Student: The target is a nuclear transport factor 2 family protein from Micromonospora. Target sequence: MSCPRRHDGSQAATEVGEDVLVAVEGVMQDQQRPPLAHVAQVREERHTMTATQAAPAIIRRYFGLAGQPDSEDYFGLFAEDAVVEDESTEYRGIEAIRRWRRAVPLVSYEITDIEETPAGTIVTATITGDFPGSPFAGLRYRFGDYDESAIRALRIAP
Starting binder sequence: SPDEERAERVFAMARKMIEEKIRKAKTTILKIPLKELLKFLDKTQSLYRAGLLPGVTARSIERYFMGEIKKLQ

In silico complex, binder last:
Amino acid sequence: MSCPRRHDGSQAATEVGEDVLVAVEGVMQDQQRPPLAHVAQVREERHTMTATQAAPAIIRRYFGLAGQPDSEDYFGLFAEDAVVEDESTEYRGIEAIRRWRRAVPLVSYEITDIEETPAGTIVTATITGDFPGSPFAGLRYRFGDYDESAIRALRIAP
Amino acid sequence: SPDEERAERVFAMARKMIEEKIRKAKTTILKIPLKELLKFLDKTQSLYRAGLLPGVTARSIERYFMGEIKKLQ
Repeated sequence: MSCPRRHDGSQAATEVGEDVLVAVEGVMQDQQRPPLAHVAQVREERHTMTATQAAPAIIRRYFGLAGQPDSEDYFGLFAEDAVVEDESTEYRGIEAIRRWRRAVPLVSYEITDIEETPAGTIVTATITGDFPGSPFAGLRYRFGDYDESAIRALRIAP
Repeated sequence: SPDEERAERVFAMARKMIEEKIRKAKTTILKIPLKELLKFLDKTQSLYRAGLLPGVTARSIERYFMGEIKKLQ
């Protein structure tokens, strides 16, 4: 069953005019594709799955819930007097945090690094969503005050 | 050409809309996708002007960018 009406490459292009993302990405990949002969070094894969498994339980639960539509379980992670700082704005208390969270778009999260410091735990995450440039790496969550029961201070910044 | 003129008006309108949303955005999670969309708009405009997007039309540009802007609220 040959498709004789699909000669001369013309009809493969009909969907290009309606698919800006595919067309632009195609051009960019053609311009930036590295030669395979130069990719001989061993990639350092630290098995980032272990970073997620190594995170404290409440932090793992945070990211599990943050990637889903809001729920009382998500807000239950915070102490009543908790503070979230996002874009240099401070949201103090659970009612302010609910309003803040309503403004946060739904994205998926992957923990890619965890650093324990005297001031708290710094988690680096990659976010994935329906936007050009996704996935976006390097978003930092600084859990400055938390225990097994509650988060009391969280700062979010790239 | 008339399509090119329409495309430039669409790029200008979309840029203004995205820039306003960036200015008003109050969360890091919203601001990042908006800035990435703006970068993508700039790249698309550059390639379109260079003739490297045959088959991309002003209508397809408008549908894509208005759709993406609407998603980011």
Every structure and every verdict on binding here comes from computation, and nothing has been measured at the bench. The first trial puts tryptophan in place of Glu68, in the binder's third helix. What was the glutamate doing?

Tutor: It sat close to the target's Asp130, so two negative charges faced each other. The replacement is predicted to be strongly beneficial, and Trp68 joins the template. The new side chain lies against the target's Val16, Asp130, Phe131 and Pro132. Elsewhere, the binder's Leu52 now meets Val27 and its Leu72 meets Pro132, while its Phe40 loses Pro132. The likely reason is that a repulsive charge gives way to a broad aromatic surface, though this one replacement cannot separate the two effects.

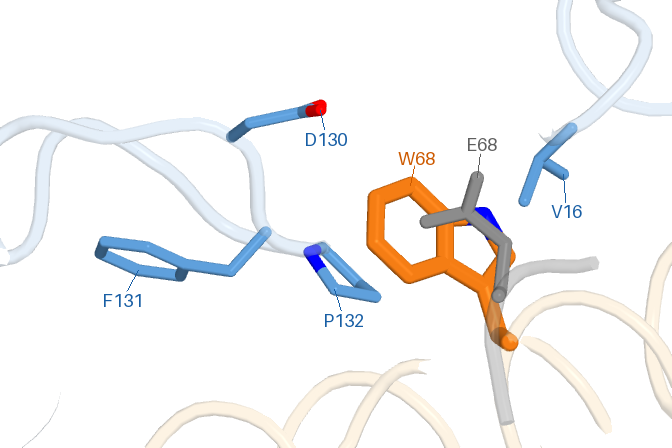
Tryptophan in place of the binder's Glu68, with the old side chain in gray, the new one in orange and the target's Val16, Asp130, Phe131 and Pro132 in blue. Each close-up shows one of several predicted models, with close polar atoms joined by dashes; some don't hold up in repeat predictions, and the text doesn't count them.

Student: Next, with Trp68 in place, the trial is lysine in place of Met17, in the binder's first helix. Does Met17 touch the target?

Tutor: Not steadily. The trial is predicted to be neutral, so the template keeps Met17. Lys17 has no steady target contact either, which probably explains why trading a greasy side chain for a charged one matters so little here.

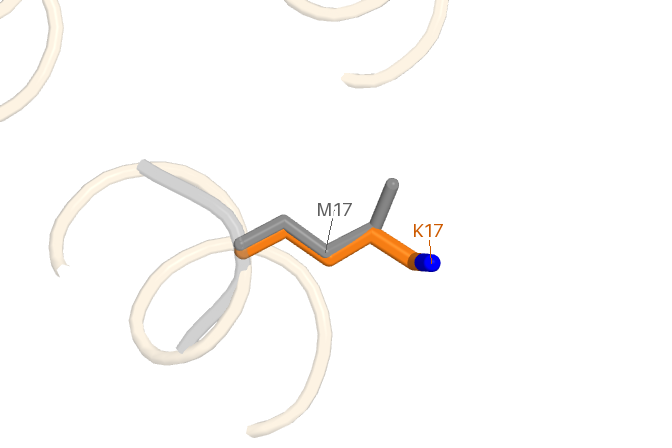
Lysine in place of the binder's Met17, with no target residue close enough to be drawn.

Student: Then tyrosine in place of Leu52, in a loop of the binder. In the template, Leu52 rests against the target's Val27. How does tyrosine fare?

Tutor: Neutral is the prediction, and Leu52 stays. Tyr52 also rests against Val27. Both side chains offer nonpolar surface to that valine, so the ring's extra size seems to add little.

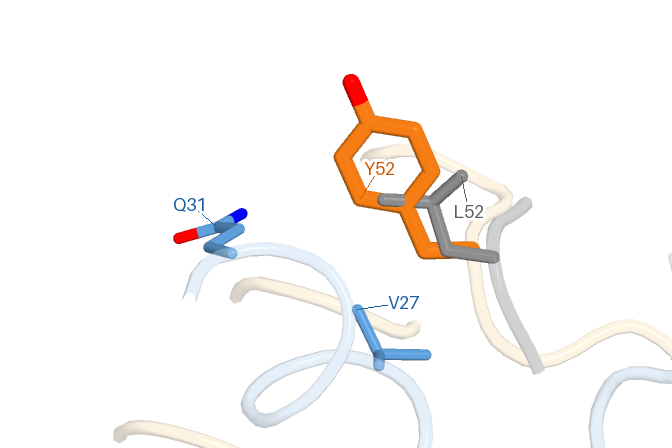
Tyrosine in place of the binder's Leu52, near the target's Val27 and Gln31.

Student: Now aspartate in place of Glu36, in the binder's second helix. It keeps the charge on a side chain one carbon shorter. What does Glu36 touch?

Tutor: The target's Gly133 and Phe136. This replacement is predicted to be strongly deleterious, and the template keeps Glu36. Asp36 makes only slight contact with Pro132 and Gly133, and Phe136 is lost. Nearby, the binder's Lys31 no longer lies against Glu87, although its Lys26, Thr28 and Ile32 each gain a contact. A plausible reading is that the shorter acid keeps its charge but gives up useful packing. Even so, the contacts alone hardly account for so large a drop.

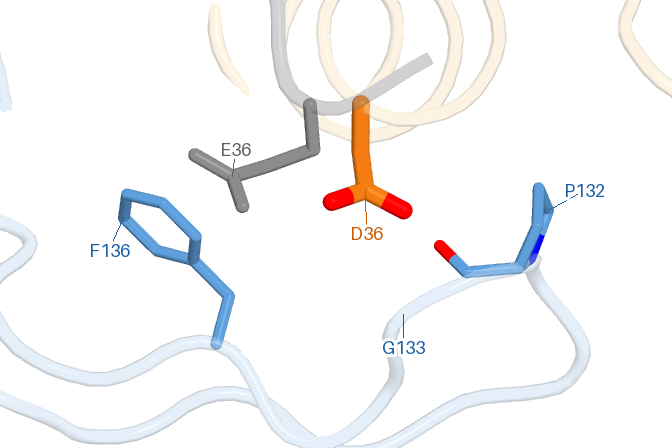
Aspartate in place of the binder's Glu36, near the target's Pro132, Gly133 and Phe136.

Student: Further along the same helix, the next trial is isoleucine in place of Phe40. That phenylalanine sits against the target's Val20, Leu21 and Val24. Does losing the ring matter?

Tutor: By the prediction, the change is neutral, and Phe40 remains. Ile40 leaves those three residues and meets the target's Glu25 and Met28 instead. The binder's Leu52 and Leu53 also lose contacts, with Val27 and Val24 respectively. The contacts don't explain why this costs so little.

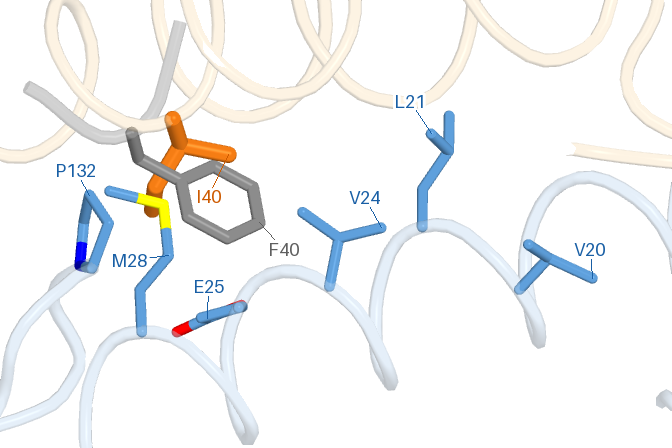
Isoleucine in place of the binder's Phe40, near the target's Val20, Leu21, Val24, Glu25, Met28 and Pro132.

Student: Next is methionine in place of Pro33, also in the second helix. What does the proline reach?

Tutor: It lies against the target's Phe131. Methionine is predicted to be beneficial, plainly though less dramatically than Trp68 was, and Met33 enters the template beside it. The new side chain keeps Phe131 and adds Pro105. Around it, the binder's Ile29 gains Tyr109 and Leu139 but loses Val104, Ile32 gains Leu139, Thr28 loses Leu139, and Glu36 loses Gly133. A longer nonpolar side chain probably covers more of this greasy patch.

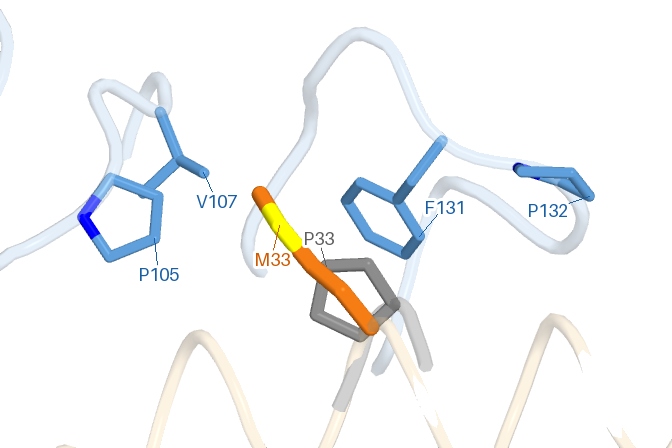
Methionine in place of the binder's Pro33, near the target's Pro105, Val107, Phe131 and Pro132.

Student: With Trp68 and Met33 both present, the trial returns to Glu36 and puts leucine there. What does the glutamate touch now?

Tutor: The target's Phe131 and Phe136. Leucine comes out as predicted neutral, so Glu36 stays. Leu36 meets both phenylalanines and Gly133, while the binder's Ile32 loses Leu139. Leucine is no longer than aspartate, but it is nonpolar, which likely lets it sit comfortably against the two rings without a charge.

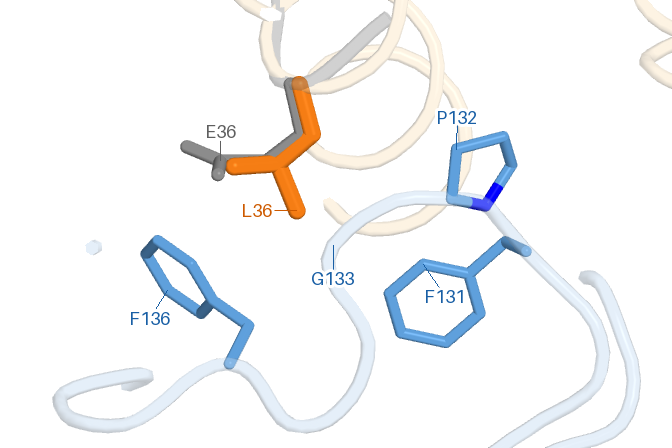
Leucine in place of the binder's Glu36, near the target's Phe131, Pro132, Gly133 and Phe136.

Student: And glutamine in place of Glu36? It has the same length as glutamate but no charge, and the template's contacts are still Phe131 and Phe136.

Tutor: Again the replacement is predicted to be neutral, and the template is unchanged. Gln36 holds on to both phenylalanines, and its side chain hydrogen-bonds to the backbone of the target's Gly133. Since glutamine and leucine both match glutamate, the negative charge seems unnecessary at this position.

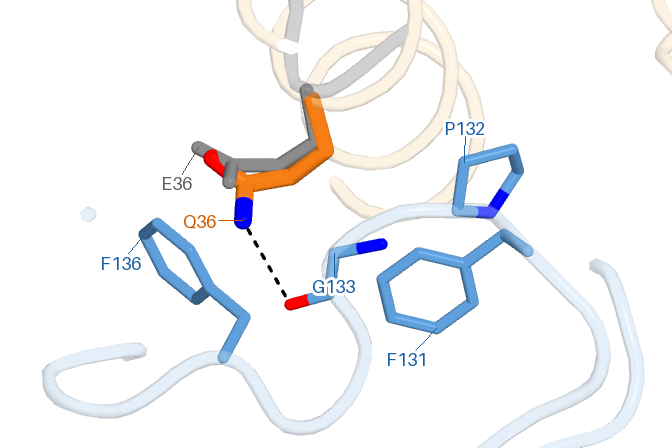
Glutamine in place of the binder's Glu36, near the target's Phe131, Pro132, Gly133 and Phe136.

Student: Then serine in place of Ala25, in a loop just before the second helix. Is Ala25 part of the interface?

Tutor: Only marginally, through a slight contact with the target's Glu87. The model predicts a neutral result, and Ala25 is kept. Ser25 has no steady target contact. Both side chains are small and sit at the margin, so little was probably at stake.

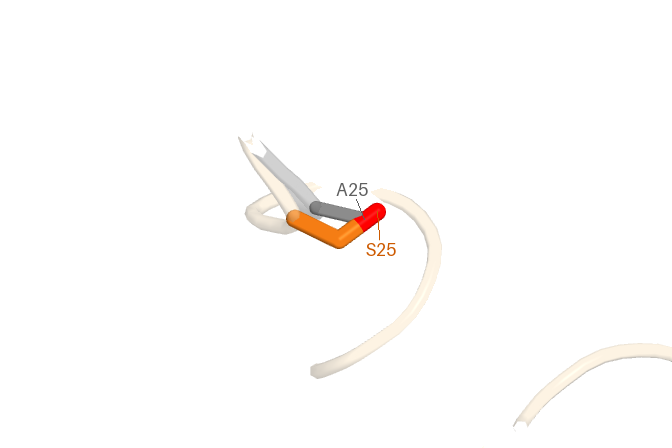
Serine in place of the binder's Ala25, with no target residue close enough to be drawn.

Student: Back in the second helix, arginine replaces Lys43, which lies against the target's Val24 and Met28. Does the bulkier positive side chain change anything?

Tutor: It is predicted to be neutral, leaving Lys43 in the template. Arg43 keeps Met28 but not Val24. The positive charge is the same in both, which may be why the two look interchangeable.

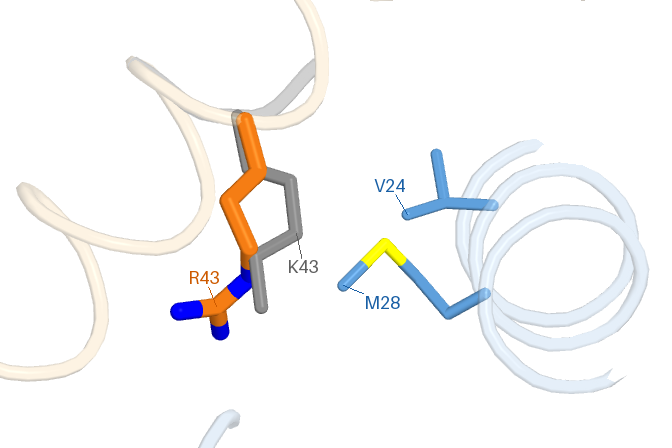
Arginine in place of the binder's Lys43, near the target's Val24 and Met28.

Student: Phe40 comes up once more, this time with tryptophan in its place. The phenylalanine still touches the target's Val20, Leu21 and Val24. Is a larger ring any different?

Tutor: Not appreciably: this too is predicted to be neutral, and Phe40 stays. Trp40 touches Val24, Met28 and Pro132, while the binder's Leu47 loses Val24. With isoleucine also neutral, the position appears to accept nonpolar side chains of quite different sizes.

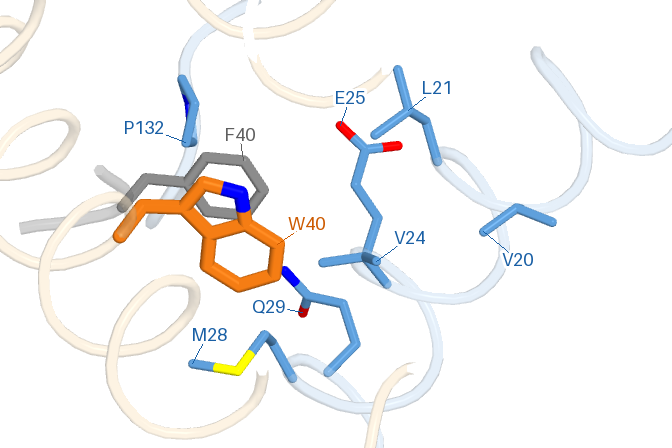
Tryptophan in place of the binder's Phe40, near the target's Val20, Leu21, Val24, Glu25, Met28, Gln29 and Pro132.

Student: In the third helix, tyrosine takes the place of Lys71, which forms a salt bridge with the target's Asp130. What happens when that charge pair goes?

Tutor: The predicted effect is neutral, so Lys71 is retained. Tyr71 hydrogen-bonds to Asp130 and lies against it. A polar aromatic side chain can apparently stand in for the salt bridge.

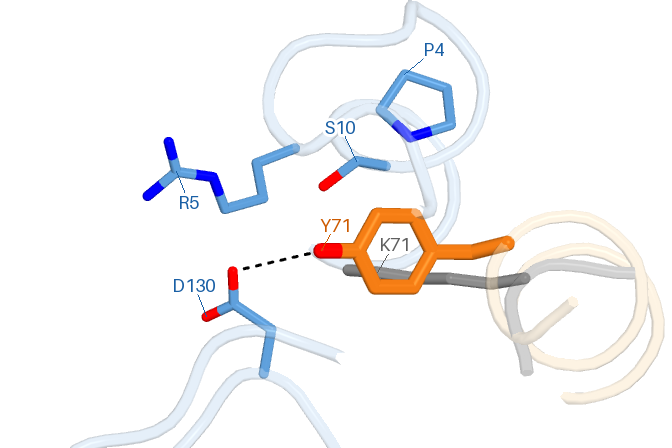
Tyrosine in place of the binder's Lys71, near the target's Pro4, Arg5, Ser10 and Asp130.

Student: Next, methionine in place of Val56, a loop residue with slight contact to the target's Val20 and Ala23. Does more length help?

Tutor: No gain is expected; the replacement is predicted to be neutral, and Val56 stays. Met56 makes fuller contact with Val20 but none with Ala23. One contact improves as another goes, which may leave little net change.

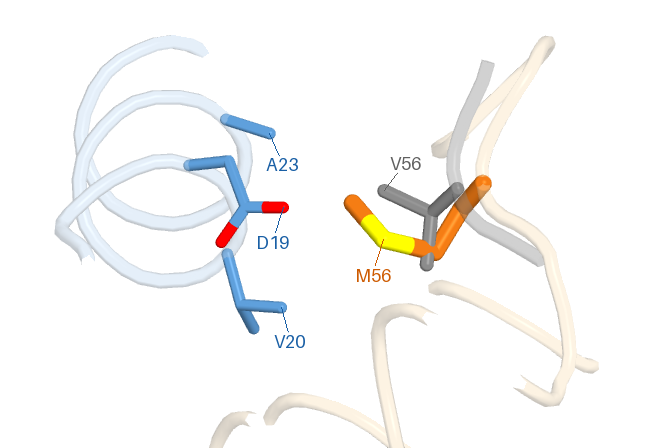
Methionine in place of the binder's Val56, near the target's Asp19, Val20 and Ala23.

Student: Then leucine in place of Phe65, in the third helix. How much does that phenylalanine contribute?

Tutor: Just a slight contact with the target's Val20. Leucine there is predicted to be neutral, and the template keeps Phe65. Leu65 has no steady target contact, so the smaller side chain probably gives up very little.

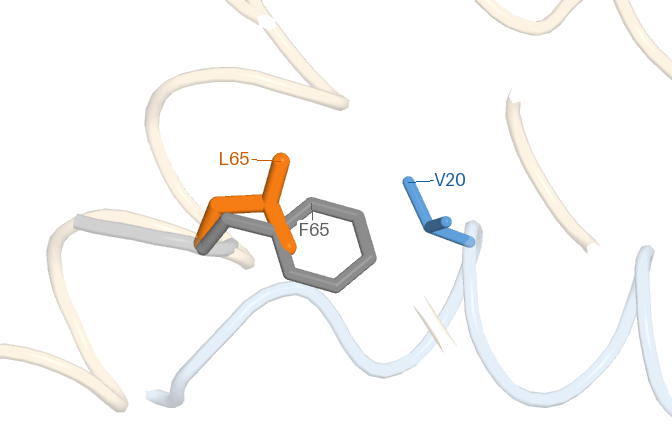
Leucine in place of the binder's Phe65, near the target's Val20.

Student: Now arginine in place of Lys31, in the second helix. The lysine lies against the target's Glu87 and forms a salt bridge with it. Does arginine do the same?

Tutor: The verdict is predicted neutral, and Lys31 remains. Arg31 does keep both the contact and the salt bridge, so the essential charge pairing is probably preserved. Nearby contacts shift: the binder's Thr28 loses its hydrogen bonds to Glu87 and to the backbone of Ile156, while the backbone of the binder's Lys26 gains one to Tyr91.

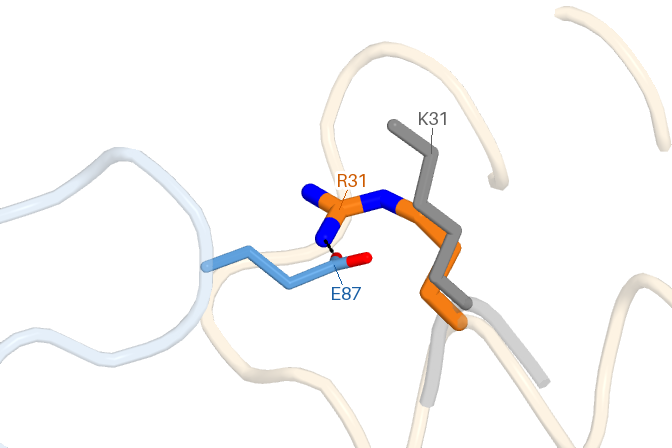
Arginine in place of the binder's Lys31, near the target's Glu87.

Student: Next, leucine in place of Arg63, in the third helix. Does the arginine hold anything?

Tutor: It has no steady target contact. Leucine is predicted to be neutral, and Arg63 stays. Leu63 does settle against the target's Val16, but one added nonpolar contact at this spot seems too small to register.

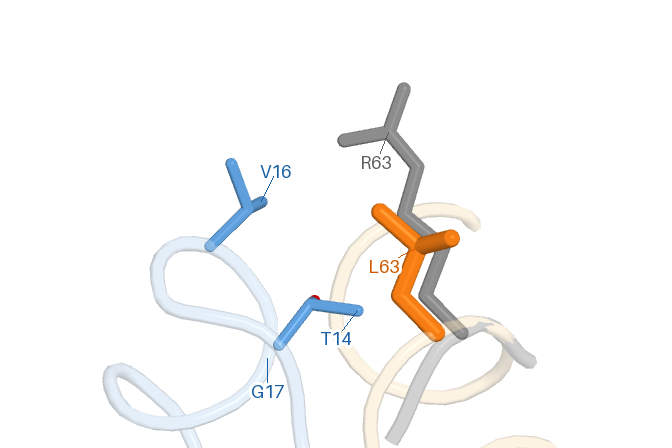
Leucine in place of the binder's Arg63, near the target's Thr14, Val16 and Gly17.

Student: Which design stands at the end?

Tutor: The one carrying tryptophan at position 68 and methionine at position 33, with everything else as in the start. It is predicted to be far better than the starting design, and its interface is modelled with confidence. Final sequence: SPDEERAERVFAMARKMIEEKIRKAKTTILKIMLKELLKFLDKTQSLYRAGLLPGVTARSIERYFMGWIKKLQ

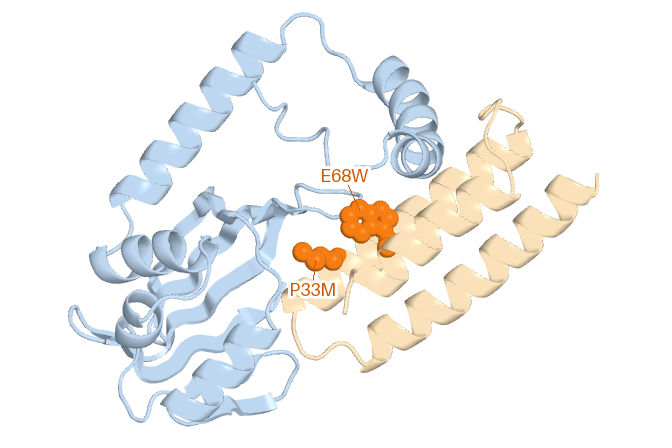
The whole final complex, with the target in pale blue, the binder in pale orange and the side chains that differ from the start as orange spheres.

Student: So what does this target want from a binder?

Tutor: The predictions favor a second helix that presents a mostly nonpolar face. In it, the binder's Ile29, Ile32, Met33 and Leu37 cover the target's greasy patch around Pro105, Phe131, Pro132, Phe136 and Leu139, while Phe40, Thr44 and Leu47 meet the target's helix around Val20 and Val24. Position 33 favors methionine over proline. Position 40 takes phenylalanine, isoleucine or tryptophan about equally. The other nonpolar positions in this helix were never varied, so keeping them nonpolar is an inference from their contacts.

Charge matters at the edges. Position 31 suits a positive side chain facing the target's Glu87, and lysine and arginine serve alike. Near the target's Asp130, position 71 works with lysine or tyrosine, and position 68 favors tryptophan over glutamate. An acid at 68 is best avoided, though whether the gain comes from losing the charge or adding the ring remains open.

At position 36, avoid aspartate. Glutamate, glutamine and leucine look equivalent there, although aspartate was tried before Met33 was in place. Finally, expect little from positions 17, 25, 56, 63 and 65, where contact with the target is slight or absent and the replacements tried were all predicted to be neutral.